A helical minibinder against an archaeal NusA-like factor

The target was an archaeal NusA-like transcription termination signal-binding factor, or possibly one domain of it.

Target sequence: MVRIKLDTDSLRFVGLFESVTGARVKDCIVGNNKIIFVVEEGQAGLAIGRRGSNIVALQNKLNKKVEVIEFSQDPVKFASNIFHPAKLGRSYVSTDSSGNSILHLSPESDKGLVKSKFKYATQLIKRYHNITIVRLT

Starting binder, 63 residues: SQEEEIEEFIRLMKALLERKIKRGYSEEELEEWVDRKLEEATGDVGAVRKELIKYVKELVAAQ

A model of the two together, with the target as the first chain:
């Protein structure tokens, strides 16, 4: 049996986020007790609101933690946005002999934070960029 | 039912497209957003895509 699978629930979260913030949402990723909104470039300030007021309002309405990440067309910059406030040093993309695109990240600060976010950061990066593998160096 | 799930998805997509056009999204941006959401789907979404793209064009024409 061929069945169409659609993510209708994420649309409800996108709708609420845009209504509360006015920010342009690119995507929404639902975790256990956290929702991650990826907003278009330049939209993070509007999404967060003054002193985080929009984030607080969203968390109250959704009864979940909310994180905002600004999209970038540059995978290195996108990774930097995901790992903020941790600093990334020399980071770059390479291609291995099998044709895999590898994003190399070099944390300079807050390495514990980087490790804790690594799983979902990899998921986000691979979703928006032609990156096969994300490595910490 | 599968048909009810598809109809609900289309209804929500149309509502969001209406909001996005009022926020200044271009026809190209709306069509790209439709395609991105359908890339997340599994199965043959051709009819769903066709209906949503038709709706985007109707919204743009009504501007």

The site ran from the target's N-terminal loop (Arg3 to Asp7), along a helix bearing Leu11 and Glu18, to Arg24 and Asp27, with Arg127 and Tyr128 alongside. Two binder helices lay against it. All structures were modelled, and whether a swap helped, hurt or preserved binding was computed rather than measured. Every swap was made in the binder, and each variant was built on and compared with the running best, initially the starting design.

The first variant combined Gln2Arg and Glu8Pro in the first helix. Gln2 had rested on target Arg3 and hydrogen-bonded to the backbone of target Ile4, while Glu8 formed a salt bridge with target Arg12. The pair was computed to be unfavorable. Arg2 sat near the like charge of target Lys5, and Pro8 made no lasting contact. Repulsion, lost bonds or proline's disruption of the helix could each have contributed.

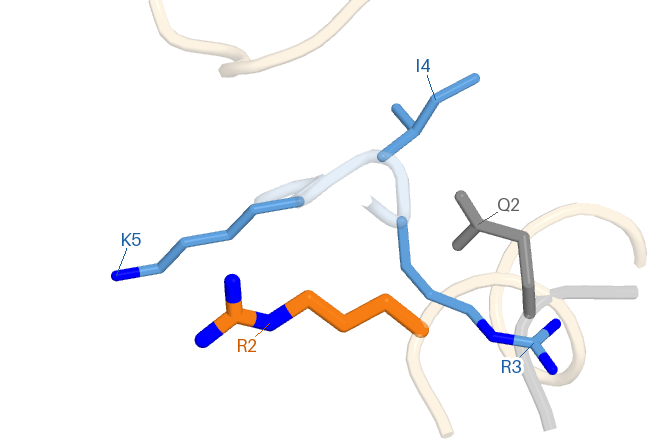
Gln2Arg near target Arg3, Ile4 and Lys5, with the old side chain gray, the new one orange and target residues blue. Only one of the repeated predictions is pictured each time, with dashes for its possible hydrogen bonds; the text goes by what most predictions agree on, which may be fewer bonds.

Arg36Tyr replaced a second-helix residue that lay against target Tyr128. This swap was computed to be unfavorable. Tyr36 kept that contact, but binder Arg23 lost a backbone hydrogen bond to target Arg24. A rigid ring may have suited this edge less than a long, flexible side chain.

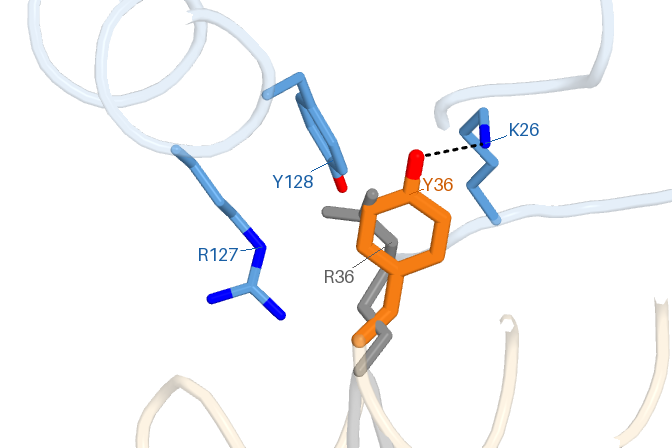
Arg36Tyr with target Lys26, Arg127 and Tyr128.

Glu5Trp and Trp33Ile came next, one in each helix. Glu5 had paired with target Arg3, and Trp33 had covered target Leu11. Together they were computed to be unfavorable. Trp5 reached target Thr8, but Ile33 made no consistent contact, and binder Leu16 also left Leu11. Uncovering that hydrophobic side chain was a plausible cost, as was losing the salt bridge.

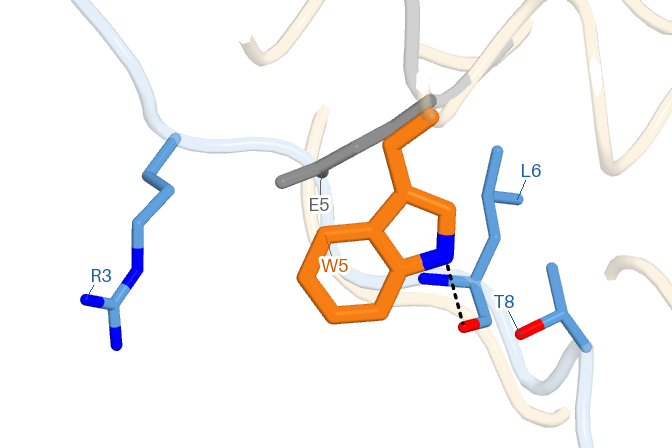
Glu5Trp with target Arg3, Leu6 and Thr8.

Phe9Tyr was paired with Tyr25Gln. Phe9, in the first helix, had nestled against target Leu6, Asp7, Thr8 and Leu11, while Tyr25, in the loop between the helices, leaned on target Arg24. The computed effect was favorable, and the variant became the running best. Tyr9 kept the same neighbors, and Gln25 only grazed target Glu40. These contacts did not explain the gain, and neither swap could be credited alone.

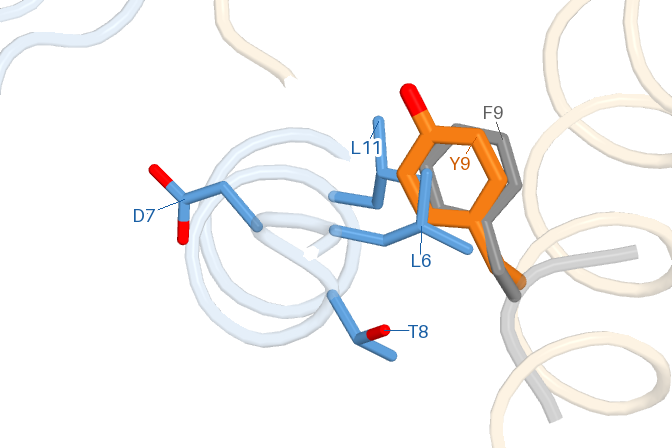
Phe9Tyr with target Leu6, Asp7, Thr8 and Leu11.

Another variant carried Arg23Lys and Glu32Gln. Arg23, late in the first helix, had formed a salt bridge with target Glu18 and lain against target Arg24; Glu32, in the second, had no regular partner. The combination was computed to be unfavorable. Gln32 remained unengaged, and Lys23 kept the packing but lost the bridge, perhaps because lysine has a shorter reach.

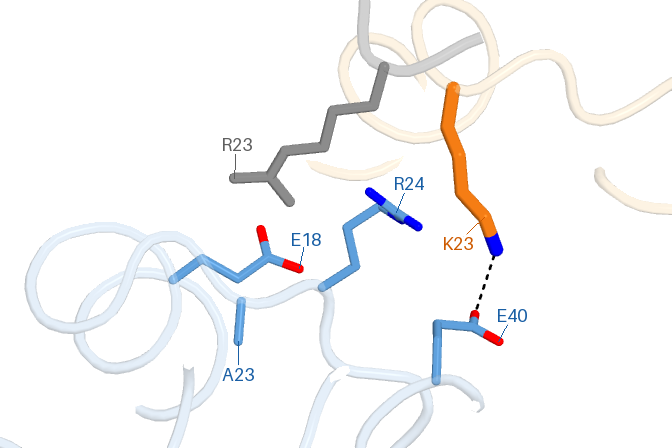
Arg23Lys with target Glu18, Ala23, Arg24 and Glu40.

Arg19His and Leu38Ala followed. Arg19, in the first helix, had hydrogen-bonded to the target's Gly15 backbone and Ser19 and paired with its Glu18. Leu38, in the second, had only brushed target Leu6. The result was computed to be strongly unfavorable. No reliable binding position emerged, so any explanation was tentative: histidine lacks arginine's length and dependable charge, and alanine might have loosened the binder's core.

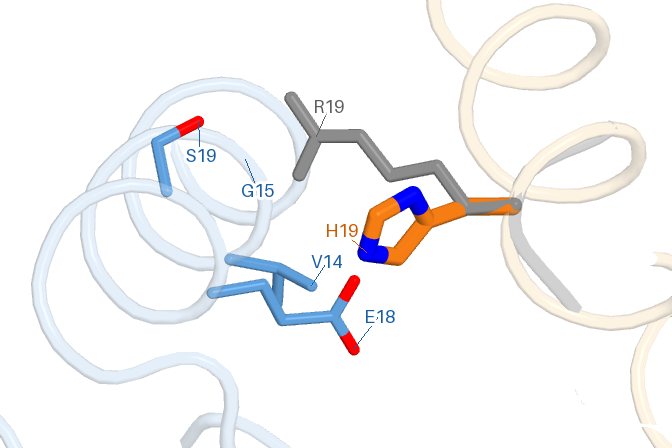
Arg19His, with the variant overlaid on the earlier design's pose, near target Val14, Gly15, Glu18 and Ser19.

Arg19Glu changed the same arginine, with its bonds to target Gly15, Glu18 and Ser19. It came with Ala41Leu, just past the second helix, where alanine had lightly touched target Lys5 and Leu6. This pair was computed to be highly unfavorable. Again the binder could not be placed with confidence. Glutamate might have repelled Glu18, and leucine might have crowded the target's N-terminal loop.

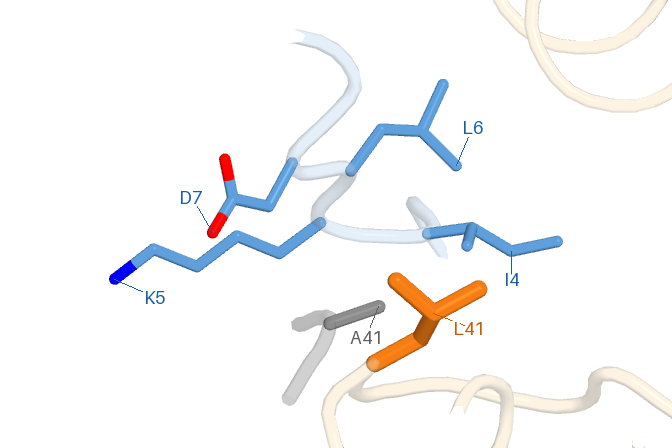
Ala41Leu with target Ile4, Lys5, Leu6 and Asp7.

Gln25Asp and Trp33Tyr altered two residues with only faint contacts in the running best, Gln25 with target Glu40 and Trp33 with target Leu11 and Lys26. Computed to be favorable, this variant became the running best. Asp25 sat near the like-charged Glu40, and Tyr33 skimmed target Leu11, Lys26 and Asp27. Elsewhere, binder Lys20 and Lys37 gained hydrogen bonds to the backbones of target Lys26 and Cys28, respectively. A smaller ring may have let the helices settle closer, though the two swaps were not separated.

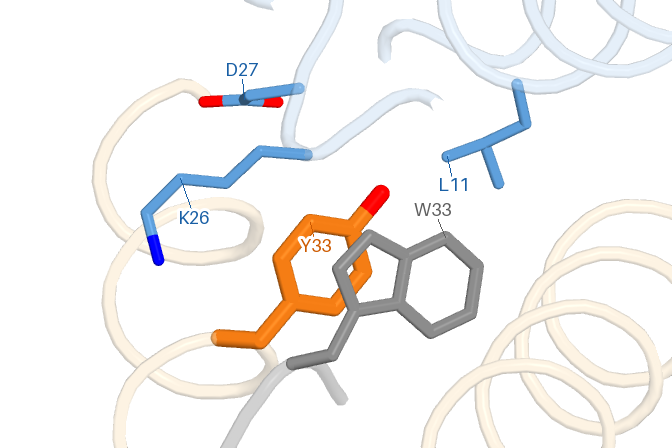
Trp33Tyr with target Leu11, Lys26 and Asp27.

Glu8Asp and Arg19Tyr each replaced a salt-bridging residue, Glu8 having paired with target Arg12 and Arg19 with target Glu18. The change was computed to be very unfavorable. The shorter Asp8 scarcely reached Arg12, and neutral Tyr19 merely lay against Glu18. Giving up both charge pairs was the likely cause.

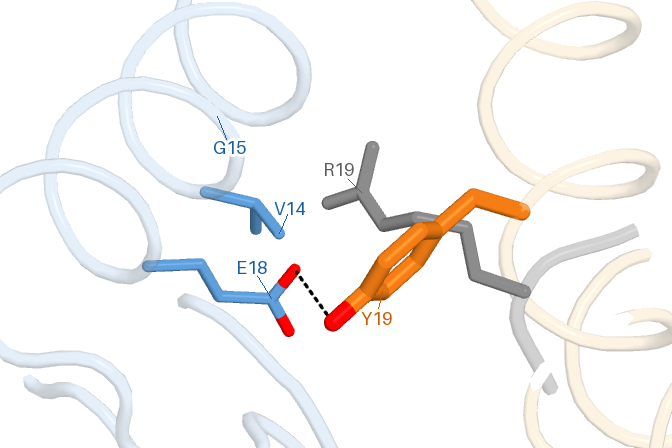
Arg19Tyr with target Val14, Gly15 and Glu18.

Arg23Lys was then tried alone, at a residue that still paired with target Glu18 and rested on target Arg24. It was computed to be strongly unfavorable. Lys23 kept only the Arg24 contact, although binder Lys20 gained a hydrogen bond to the target's Val25 backbone. Charge alone was apparently insufficient; arginine's reach and broad hydrogen-bonding head probably mattered.

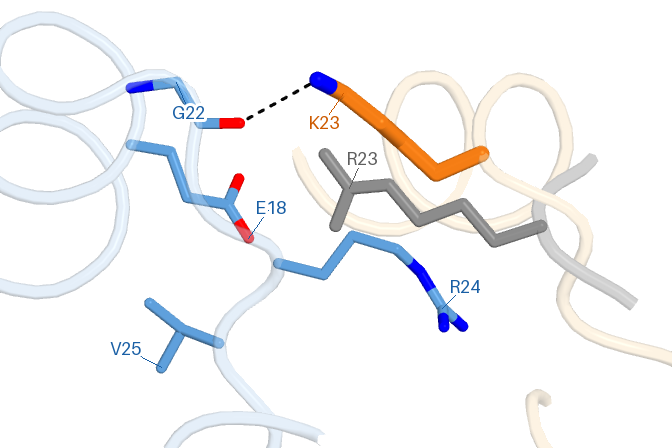
Arg23Lys with target Glu18, Gly22, Arg24 and Val25.

The next variant joined Arg23Lys, replacing that same partner of target Glu18 and Arg24, with Val45Thr, at a loop residue that grazed target Ile4 and Leu6. The computed outcome was highly unfavorable. Thr45 made the same light contacts, while Lys23 again missed Glu18 and binder Lys20 lost its bond to the target's Lys26 backbone. The lysine swap could have accounted for much of the loss.

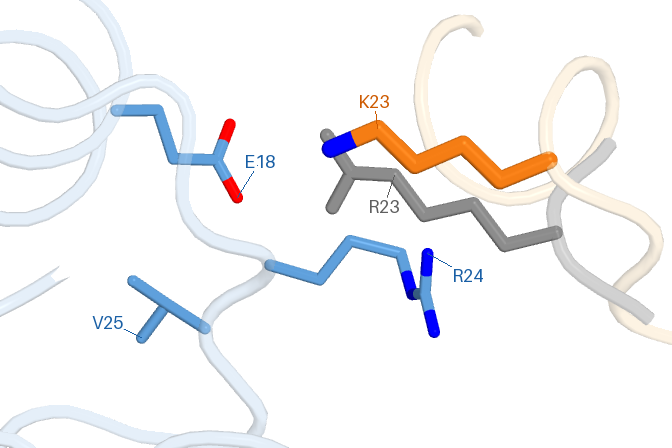
Arg23Lys with target Glu18, Arg24 and Val25.

Gln2Arg and Ala41Phe both faced the target's N-terminal loop. Gln2 had contacted target Arg3 and bonded to the Ile4 backbone, and Ala41 had sat against target Leu6. The swaps were computed to be very unfavorable. Arg2 found no stable partner. Phe41 spread across target Ile4 to Asp7, but binder Thr42 lost its backbone-to-backbone hydrogen bond with target Lys5, suggesting that the ring wedged the chains apart.

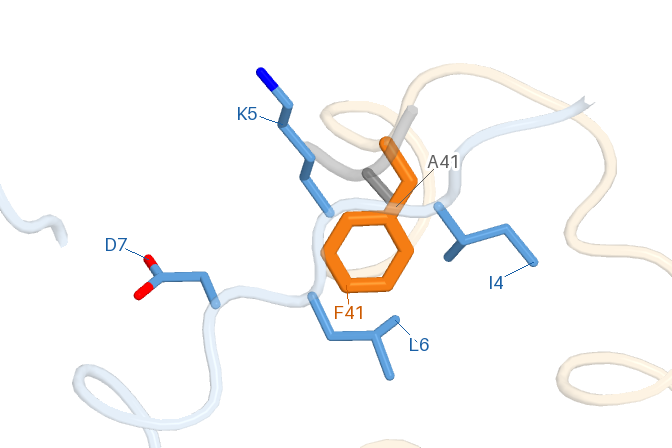
Ala41Phe with target Ile4, Lys5, Leu6 and Asp7.

Tyr33Phe removed only a hydroxyl from a ring that had skimmed target Leu11, Lys26 and Asp27. This was computed to be favorable, giving a new running best. Phe33 settled onto target Leu11 and Val14, and binder Ile6 gained packing on target Leu6, although binder Arg23 lost its salt bridge with target Glu18. Without a polar tip, the ring probably fitted the hydrophobic patch better.

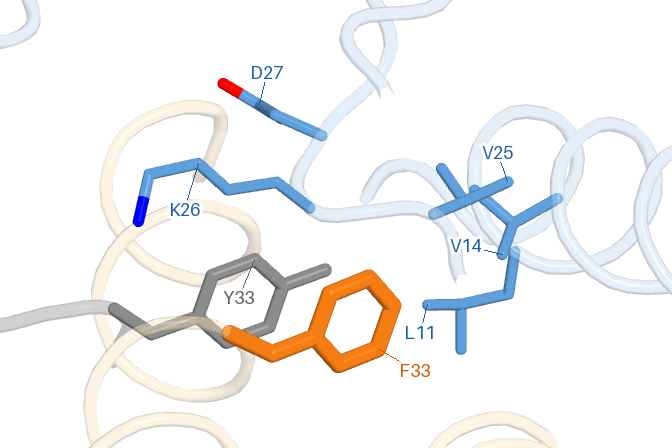
Tyr33Phe with target Leu11, Val14, Val25, Lys26 and Asp27.

Lys20Arg changed a first-helix residue that lay along target Glu18, paired with it and hydrogen-bonded to the target's Val25 backbone. The swap was computed to be strongly unfavorable. Arg20 kept both bonds but not the packing, and neighboring binder Arg19 and Arg23 also lost contacts with Glu18. The bulkier head seemed to disturb a crowded cluster.

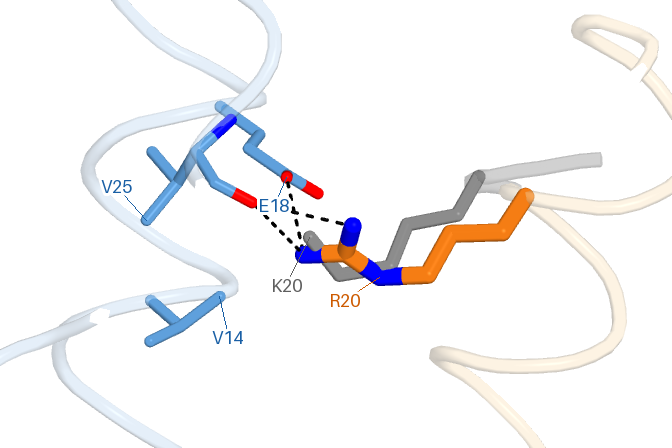
Lys20Arg with target Val14, Glu18 and Val25.

Tyr9Phe was combined with Lys37Ile. Tyr9 had lain on target Leu6, Asp7, Thr8 and Leu11. Lys37, in the second helix, had touched target Leu11, paired with its Asp27 and hydrogen-bonded to its Ser10 and Cys28 backbone. The computed effect was highly unfavorable. Phe9 kept its neighbors, whereas Ile37 retained only Leu11. Losing lysine's polar bonds was the likelier cause, though neither swap was tested alone.

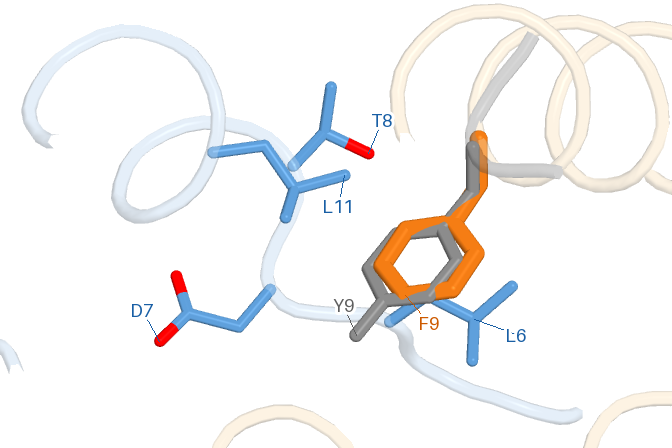
Tyr9Phe with target Leu6, Asp7, Thr8 and Leu11.

Glu5Asp and Arg36Val shortened two side chains. Glu5 had just brushed target Thr8, while Arg36 had stretched over target Asp27, Arg127 and Tyr128 and bonded to the Arg127 backbone. This variant was computed to be very unfavorable. Asp5 still grazed Thr8, but Val36 lost Asp27 and the hydrogen bond. Arginine's reach may have outweighed its repulsion from Arg127.

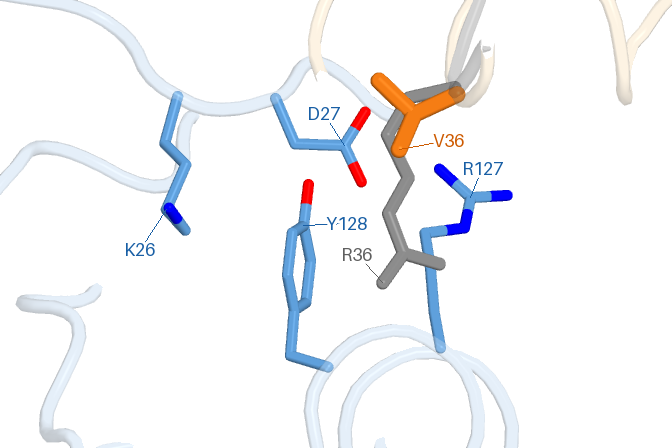
Arg36Val with target Lys26, Asp27, Arg127 and Tyr128.

Val45Ile enlarged the loop residue that lightly touched target Ile4 and Leu6. It was computed to be roughly neutral and was not carried forward. Ile45 made the same faint contacts, so this peripheral position probably had room to spare.

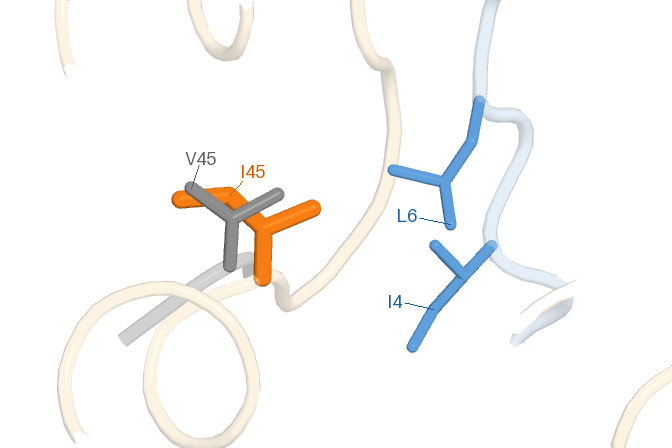
Val45Ile with target Ile4 and Leu6.

Ala41Val enlarged the alanine seated against target Leu6. On its own, it was computed to be strongly unfavorable. Val41 still met Leu6, but binder Phe33 left target Leu11, and binder Arg19 and Arg36 lost packing on target Glu18 and Arg127, respectively. Even modest bulk here appeared to shift the whole binder.

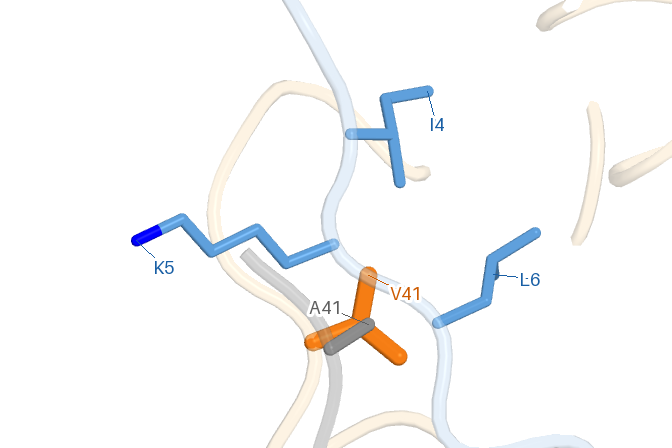
Ala41Val with target Ile4, Lys5 and Leu6.

Gly24Asp was paired with Phe33Tyr. Gly24, in the connecting loop, had grazed target Arg24, and Phe33 had covered target Leu11 and Val14. The two were computed to be highly unfavorable. Asp24 found no lasting partner, and Tyr33 only skimmed target Leu11 and Lys26. This agreed with the earlier preference for phenylalanine, though losing a flexible glycine could also have strained the turn.

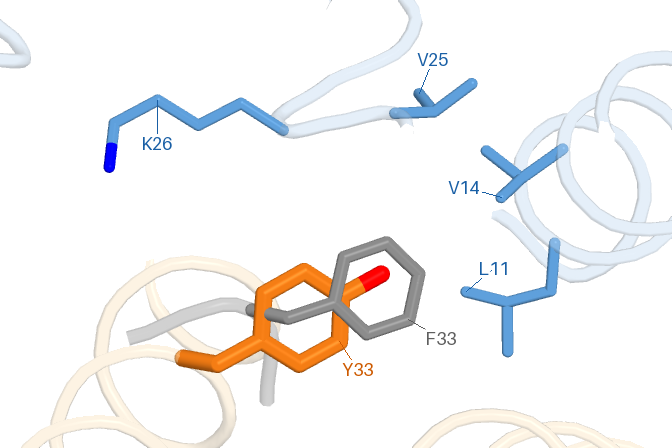
Phe33Tyr with target Leu11, Val14, Val25 and Lys26.

The best design overall was therefore the one produced by Tyr33Phe. It differed from the start by Phe9Tyr, Tyr25Asp and Trp33Phe, had a confidently modelled interface, and was predicted to bind far better.

Final binder: SQEEEIEEYIRLMKALLERKIKRGDSEEELEEFVDRKLEEATGDVGAVRKELIKYVKELVAAQ

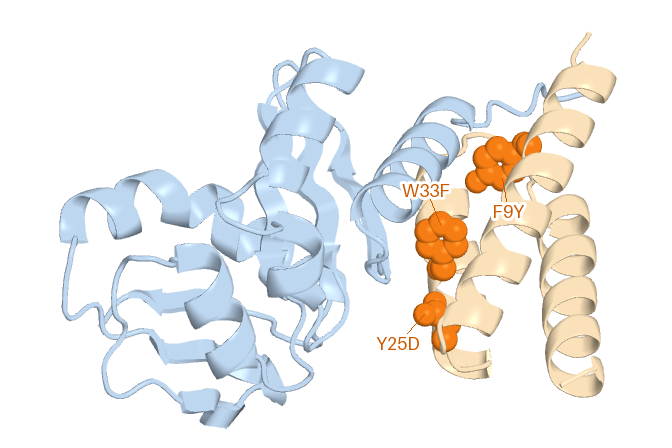
The final complex, with the target pale blue, the binder pale orange and side chains that differ from the start as orange spheres.

The predictions favored a hydrophobic center over target Leu6, Leu11 and Val14, built from binder Ile6, Met13, Leu16, an aromatic ring at position 9 and phenylalanine rather than tyrosine at 33. Around target Glu18, they favored binder Arg19, Lys20 and Arg23, where exchanging lysine and arginine at 20 or 23 was costly. Binder Lys37 anchored to target Ser10, Asp27 and Cys28, and Arg36 spanned target Arg127 and Tyr128. Binder Glu8 paired with target Arg12, Asp25 and Glu29 paired with target Arg24, and Gln2 and Thr42 held the backbone of the target's N-terminal loop. Support for Gln2, Glu8, Tyr9, Arg19, Asp25 and Lys37 came only from paired swaps.

Position 45 tolerated isoleucine, but the predictions favored keeping alanine at 41. The changes to avoid were added bulk there, shortened charged side chains that could no longer reach their partners, and a polar tip on the ring facing target Leu11 and Val14.